# Substitutions in an antibody Fv against a DUF5069 protein

The target is a DUF5069 domain-containing protein from Roseimicrobium sp. ORNL1, possibly just one domain of it. The site spans helices and adjoining loops, mixing glutamates and histidines with hydrophobic side chains.

Target sequence: MNPPQRSPREKVGGLFYFGRMLDKIRVHQRGELPEEYHPNFGLAIGMDGRMCSYLGVAFAEVCTRVQQGGTDEEILAWCCEHSGFQLTEERVYIWNEFARKVGWNDLPGRFLRRVKAEDGLADRDDLVTAFEIIDFREGRAK

Starting Fv: VH: EVQLVQSGAEVKKPGASVKVSCKASGYTFTNDYIHWVRQAPGQGLEWMGRIKGSNGATNYAQKFQGRVTMTRDTSISTAYMELSRLRSDDTAVYYCARYSIMYWGQGTLVTVSS VL: QSVLTQPPSVSEAPRQRVTISCSGSSSNFEGSSIHWYQQLPGKAPKLLIYYSAIRAAGVSDRFSGSKSGTSASLAISGLQSEDEADYYCAALDLSTSRWVFGGGTKLTVL

The predicted pose of the binder on its target:
């Protein structure tokens, strides 16, 4: 499957995941997001929800803003202005260190292990974090 | 334009089986699940299960385990729902749906009577 | 059993506003998105709202959705006679990956 969205490791404004979230929104608004991604779309306890919560915006508001078009950088700037979030080097660092470790020794990790088992990947002990699992499933990693 | 076109109405006797088809067009059939939802006369909507277009993997509602079988034929972009050991309370309109139940077929009335 | 509870009926006068509630019985629905459907007599259900608050294409802005915790609401403003229908909520139970529908709400416009 050729994934319609970029890797969560690609950065916008220094932030992991933000660009991937925008790709998912754009693809979904065209009716083209594969259904397997739908349960996590905007999910409050998933990466979309956490990215939005960190920036102080509601996911539905971001969806509305994306529908109006513009670059990734313009939409990030809108998020920051809308919520009053100051995008500093420290806040980028904190998000990125959290995001790249989601699934390691944490509550999301229990959910990810169940998903791995359902997909026949239970033996892949090297695939622990959400980023690792996503990039493996989408063919960017082996 | 996405379309889900279902087979025509059926009349069955108790104990028989029924197989309803759902032909999909206007999207890549293998990207999605086909869901089946039924509605008895005067009653609400009831999710029966789903089948993944790409690999045929199924997830059935507990109520229908052992009686329902969902299959698909990717060469003609068609999903099927078969319900066995029919009872009179299986009389309902059976719908197929896709894209997390956002697009619906027209429905197929199945009447189970003696 | 249904784990999404809706009132069986609601009614309100034309041009007024009505809300229809959808209450989940457990935390299994707290993070889940709610879809709302309208079913006119004799018709297949039609999607109104998906992911709790996003209107489907072609749906009037008189329809809006919101969610707080395990509870969701569909609001219809400027009620018209053609809004008389049955309304259903649905959500994915995250623990089983199975969809659940609410029992439905019959809307009567005075």
């Amino acid at each position: 499957m050729n994934p319609p969205q970029r890797s969560p490791r690609e950065k916008v404004g220094g932030l992991f995941y933000f660009g991937r979230m925008l790709d998912k929104i754009r693809v979904h608004q065209r009716g083209e997001l594969p259904e397997e991604y739908h349960p996590n779309f905007g999910l409050a306890i998933g990466m979309d929800g956490r990215m939005c919560s960190y920036l102080g915006v509601a996911f539905a508001e971001v969806c509305t803003r994306v529908q109006q078009g513009g670059t990734d950088e313009e939409i990030l700037a809108w998020c920051c202005e809308h919520s009053g979030f100051q995008l500093t080097e420290e806040r980028v660092y904190i998000w990125n260190e959290f995001a790249r470790k989601v699934g390691w020794n944490d509550l999301p990790g229990r959910f990810l292990r169940r998903v791995k088992a359902e997909d026949g990947l239970a033996d892949r002990d090297d695939l622990v974090t959400a980023f690792e699992i996503i990039d493996f499933r989408e063919g960017r990693a082996k | 334009e996405v379309q889900l076109v279902q087979s025509g109405a059926e009349v069955k006797k108790p104990g028989a089986s029924v197989k309803v088809s759902c032909k999909a067009s206007g999207y890549t059939f293998t990207n999605d699940y086909i869901h089946w939802v039924r509605q008895a006369p005067g009653q609400g909507l009831e999710w029966m299960g789903r089948i993944k277009g790409s690999n045929g993997a199924t997830n059935y509602a507990q109520k229908f385990q052992g009686r329902v079988t969902m299959t698909r034929d990717t060469s003609i972009s068609t999903a099927y729902m078969e319900l066995s050991r029919l009872r009179s309370d299986d009389t309902a309109v059976y719908y197929c749906a896709r894209y997390s139940i956002m697009y619906w077929g027209q429905g197929t009335l199945v009447t189970v009577s003696s | 059993q249904s784990v999404l509870t809706q009132p069986p009926s609601v009614s309100e006068a034309p041009r007024q506003r009505v809300t229809i509630s959808c209450s989940g019985s457990s935390s299994n629905f707290e993070g889940s998105s709610i879809h709302w459907y309208q079913q006119l007599p004799g018709k297949a259900p039609k999607l109104l709202i998906y992911y709790s608050a996003i209107r489907a294409a072609g749906v009037s802005d008189r329809f809006s959705g919101s969610k707080s915790g395990t509870s969701a609401s569909l609001a219809i403003s400027g009620l018209q006679s053609e809004d008389e229908a049955d309304y259903y909520c649905a959500a994915l139970d995250l623990s089983t990956s199975r969809w659940v529908f609410g029992g439905g709400t019959k809307l009567t416009v005075l």

All structures and binding effects here are predicted by computation, not measured at the bench. Binder residues carry H: or L: for the heavy or light chain, while target residues have no prefix. Numbering is sequential along each chain. Each step starts from the reference, the best design so far.

## Step 1: H:Y33F

H:Tyr33, in CDR-H1, rests against Glu35 and hydrogen-bonds to it through its own backbone. The substitution doesn't move predicted binding, so the reference stays. Phenylalanine keeps both contacts, suggesting that the hydroxyl is dispensable.

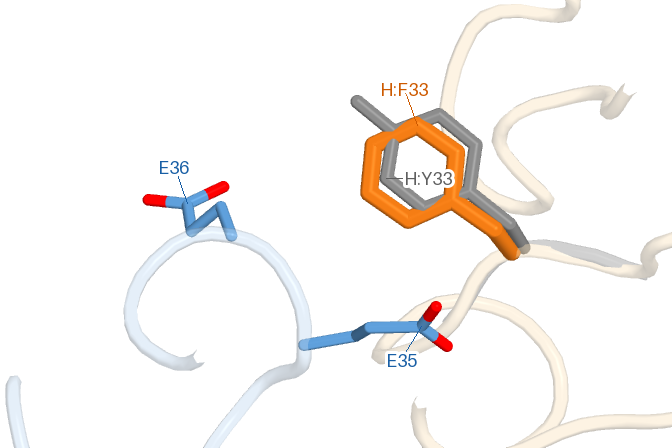
H:Y33F beside Glu35 and Glu36, with the old side chain gray, the new one orange and target residues blue. Dashes in these pictures mark polar contacts in a single prediction; the text goes by what most predictions agree on, which may be fewer bonds.

## Step 2: H:Y99G + L:Y50H

H:Tyr99, in CDR-H3, lies against His28, Gly31 and His38, and hydrogen-bonds with His28, Glu35 and the backbones of Glu32 and Leu33. Framework residue L:Tyr50 grazes His28. The computed verdict is detrimental, and the pair is dropped. No reliable pose emerges. Losing such a well-connected ring is the likely cause, though the substitutions cannot be separated.

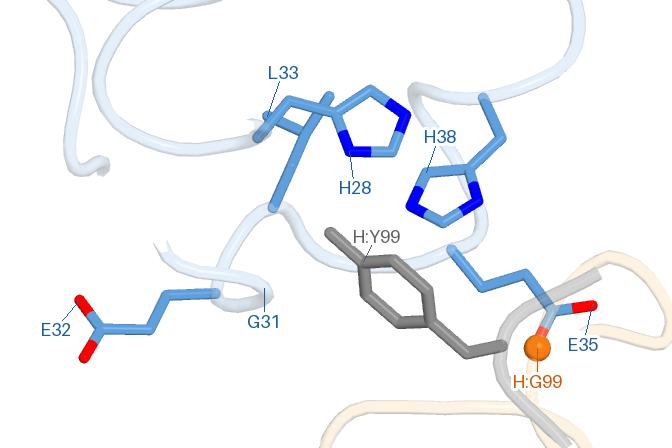
H:Y99G laid onto the earlier pose, with His28, Gly31, Glu32, Leu33, Glu35 and His38.

## Step 3: H:S100I + L:S32P

H:Ser100, in CDR-H3, hydrogen-bonds to His38 and, through its backbone, to Glu35. L:Ser32, in CDR-L1, brushes Leu43. Put simply, this variant is predicted to stick less tightly, and it is discarded. Its placement is uncertain. Isoleucine may crowd a polar spot, proline may distort its loop, or both.

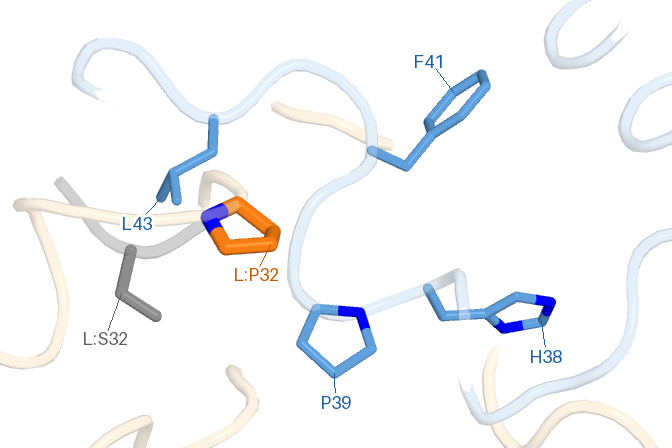
L:S32P with His38, Pro39, Phe41 and Leu43.

## Step 4: H:Y99L + L:S32F

These replace the ring lying against His28, Gly31 and His38, and the serine near Leu43. Modelled binding suffers, so the reference stands. There is no trustworthy pose to inspect. Leucine lacks tyrosine's flat face and hydroxyl, but added bulk at L:32 could also be responsible.

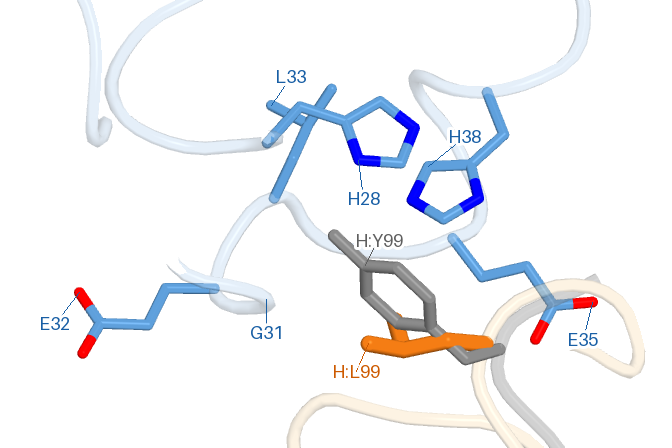
H:Y99L with His28, Gly31, Glu32, Leu33, Glu35 and His38.

## Step 5: H:H35K

H:His35, in CDR-H1, hydrogen-bonds to the target's Glu35. Judged against the reference, the variant's predicted hold is looser, and histidine stays. The complex cannot be modelled with confidence. Although lysine complements glutamate's charge, this position probably depends on histidine's shape and shorter reach.

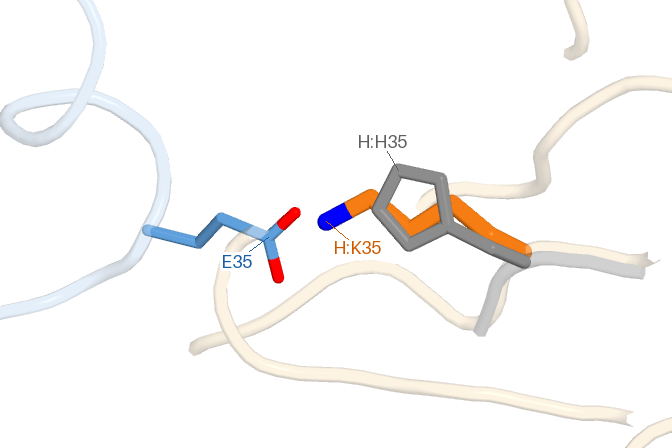
H:H35K laid onto the earlier pose, with Glu35.

## Step 6: L:G31Y + L:S33N

In CDR-L1, L:Gly31 skims Leu43 and Ala44, while L:Ser33 has no persistent target contact. The pair is worth a look, because it improves predicted binding, and it becomes the reference.

L:Tyr31 now leans on Ile45, and L:Asn33 hydrogen-bonds to the Phe41 backbone. Elsewhere, L:Tyr50 settles against His28, and H:Tyr99 loses its hydrogen bond to that side chain. A ring covering hydrophobic surface and an amide reaching farther than serine could both help, so neither gets sole credit.

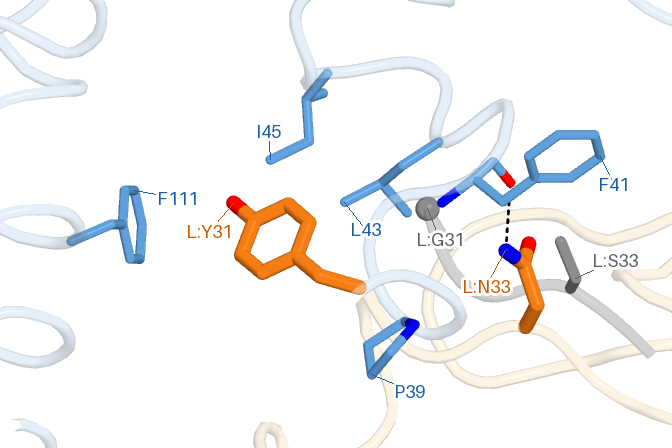
L:G31Y + L:S33N with Pro39, Phe41, Leu43, Ile45 and Phe111.

## Step 7: L:L92E

L:Leu92, in CDR-L3, sits against Pro39. The computed verdict is inconsequential, and leucine is retained. Glutamate hardly reaches Pro39, while H:Asn31 gains a backbone-to-backbone hydrogen bond with Glu35. Either these changes offset each other, or the leucine contact matters little.

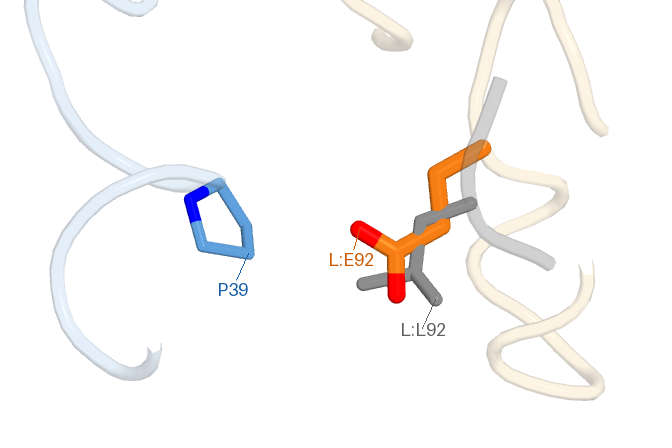
L:L92E beside Pro39.

## Step 8: H:Y99W

In this reference, H:Tyr99 contacts His28, Gly31 and His38 and hydrogen-bonds to the His28 and Leu33 backbones. The tryptophan variant is expected to stick about as before, so tyrosine stays. The indole preserves the packing, and the Leu33 bond survives, though the His28 bond goes. Alongside the glycine and leucine variants, this suggests that a large aromatic ring is what counts.

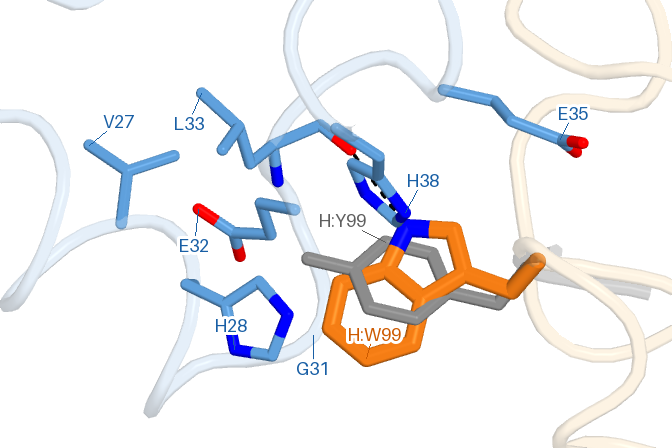
H:Y99W with Val27, His28, Gly31, Glu32, Leu33, Glu35 and His38.

## Step 9: L:Y31F

L:Tyr31 rests on Ile45. With its hydroxyl removed, predicted binding is essentially unaffected, and the reference holds. Phenylalanine meets Ile45 too, so the contact appears to be mainly hydrophobic.

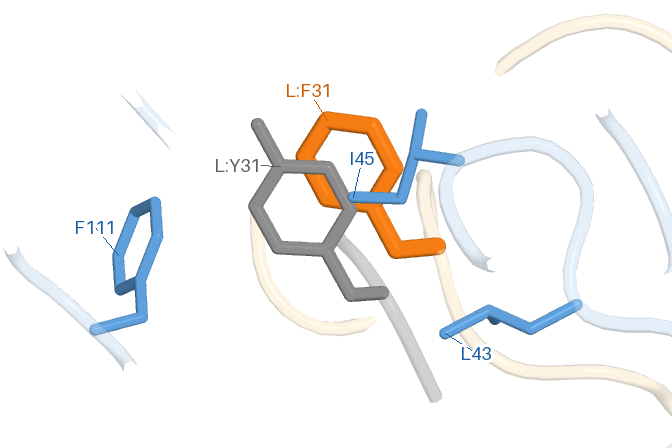
L:Y31F with Leu43, Ile45 and Phe111.

## Step 10: L:Y50N

L:Tyr50, in the framework just before CDR-L2, lies against His28. Compared with the reference, the variant's modelled hold is far firmer, and it is carried forward.

Asparagine only grazes His28, while H:Tyr99 regains its hydrogen bond to the Glu32 backbone. Perhaps the bulky ring crowded His28, and removing it lets CDR-H3 seat better. A visible contact need not be a favorable one.

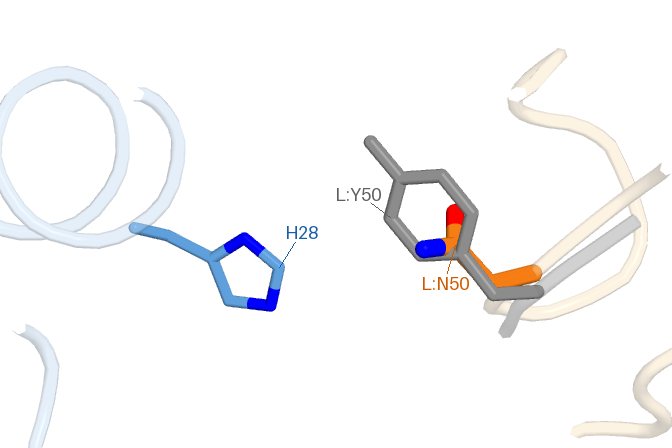
L:Y50N beside His28.

## Step 11: L:A53F

L:Ala53, in CDR-L2, makes glancing contact with Ala60. The substitution leaves predicted binding about where it was and is not kept. Phenylalanine engages Ala60 no better, so its extra surface apparently goes unused.

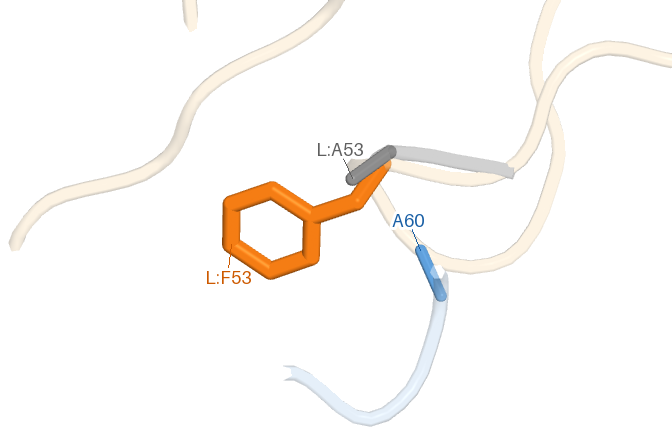
L:A53F beside Ala60.

## Step 12: L:S52N

L:Ser52, also in CDR-L2, has no stable contact with the target. The computed verdict is beneficial, making this the new reference. Asparagine has no stable contact either, but L:Leu94 now meets Leu43. The effect may be indirect, as the local contacts don't explain it.

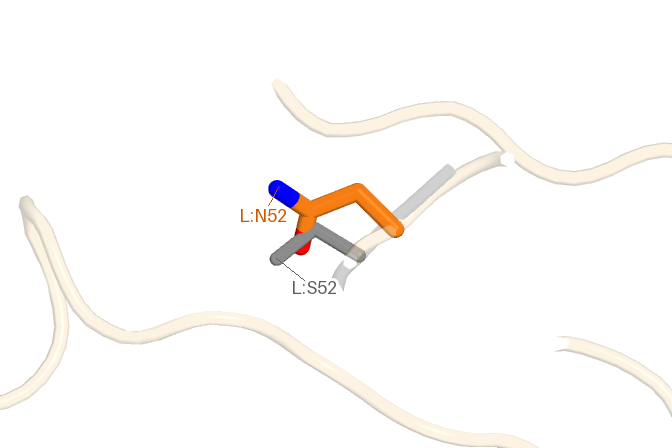
L:S52N, with no target residue close enough to draw.

## Step 13: H:S54K + L:I34V

Neither H:Ser54 in CDR-H2 nor L:Ile34 in CDR-L1 consistently touches the target. The variant is predicted to stick much as before and is set aside. Neither new residue engages the target, which probably explains the indifference.

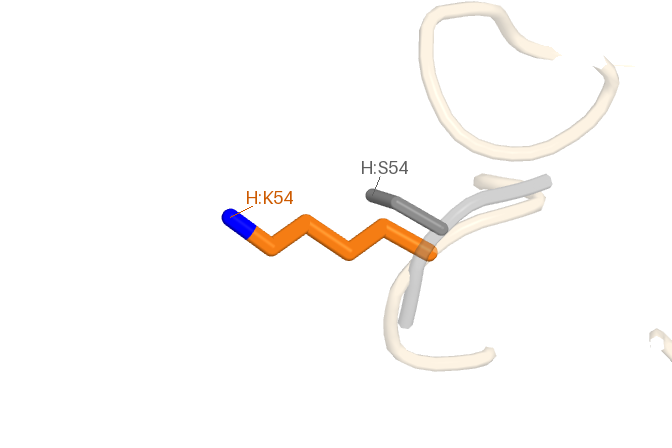
H:S54K, with no target residue near enough to show.

## Step 14: L:N33S + L:A53S

L:Asn33 hydrogen-bonds to the Phe41 backbone, and L:Ala53 brushes Ala60. With serine at both positions, modelled binding suffers, and the reference stands.

The Phe41 bond disappears, while the Ala60 contact stays marginal. H:Tyr33 loses its backbone bond to Glu35 as H:Tyr99 gains one, and packing is lost between H:Ser100 and Glu35 and between L:Leu94 and Leu43. Serine is plausibly too short to bond with Phe41, though L:A53S may contribute.

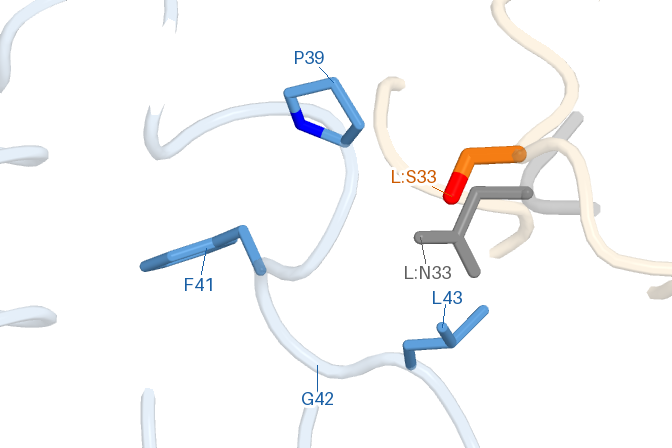
L:N33S with Pro39, Phe41, Gly42 and Leu43.

## Step 15: L:A53P

Here L:Ala53, on the fringe of Ala60, changes alone. Against the reference, the predicted hold is looser, so alanine stays. Proline still grazes Ala60, but L:Ile54 loses its packing with Cys63, as does L:Leu94 with Leu43. Since phenylalanine is tolerated, backbone restriction is a likelier cause than size.

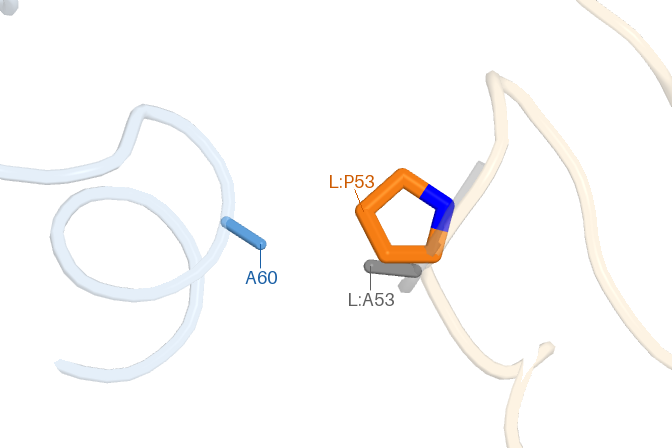
L:A53P beside Ala60.

## The design with L:G31Y + L:S33N + L:Y50N + L:S52N

The best design overall comes from step 12. It is predicted to bind far better than the start, with a confidently modelled interface.

Final Fv: VH: EVQLVQSGAEVKKPGASVKVSCKASGYTFTNDYIHWVRQAPGQGLEWMGRIKGSNGATNYAQKFQGRVTMTRDTSISTAYMELSRLRSDDTAVYYCARYSIMYWGQGTLVTVSS VL: QSVLTQPPSVSEAPRQRVTISCSGSSSNFEYSNIHWYQQLPGKAPKLLINYNAIRAAGVSDRFSGSKSGTSASLAISGLQSEDEADYYCAALDLSTSRWVFGGGTKLTVL

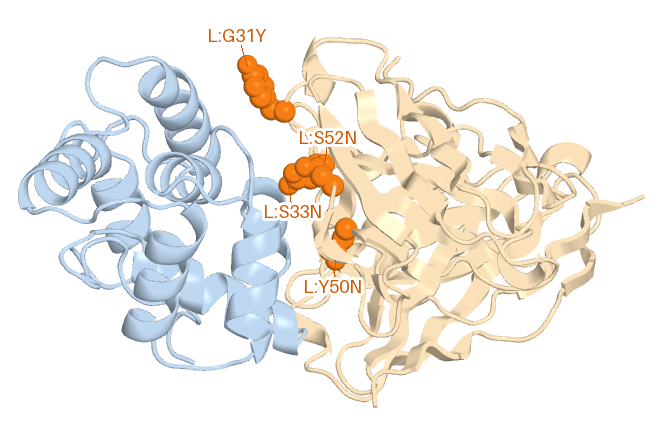
The final complex, with the target pale blue, the binder pale orange and side chains that differ from the start as orange spheres.

## What this target wants

On the heavy chain, the predictions favor a large aromatic at H:99 against His28, Gly31 and His38, with histidine at H:35 and either tyrosine or phenylalanine at H:33 facing Glu35. Small, polar H:Ser100 probably suits Glu35 and His38. H:Lys52 forms a salt bridge with Glu36, although its importance is untested.

On the light chain, they favor an aromatic at L:31 over Ile45 together with asparagine at L:33 for the Phe41 backbone. Asparagine is strongly preferred to tyrosine at L:50 and also helps at L:52. L:Tyr51 against His28 and Phe41, L:Ile54 against Phe59, Ala60 and Cys63, and L:Leu94 against Leu43 supply further packing, though none is varied here.

The predictions argue against lysine at H:35 and proline at L:53. Less certainly, because they come from paired substitutions, they also discourage removing the H:99 ring, enlarging H:100, shortening L:33, or placing proline or phenylalanine at L:32.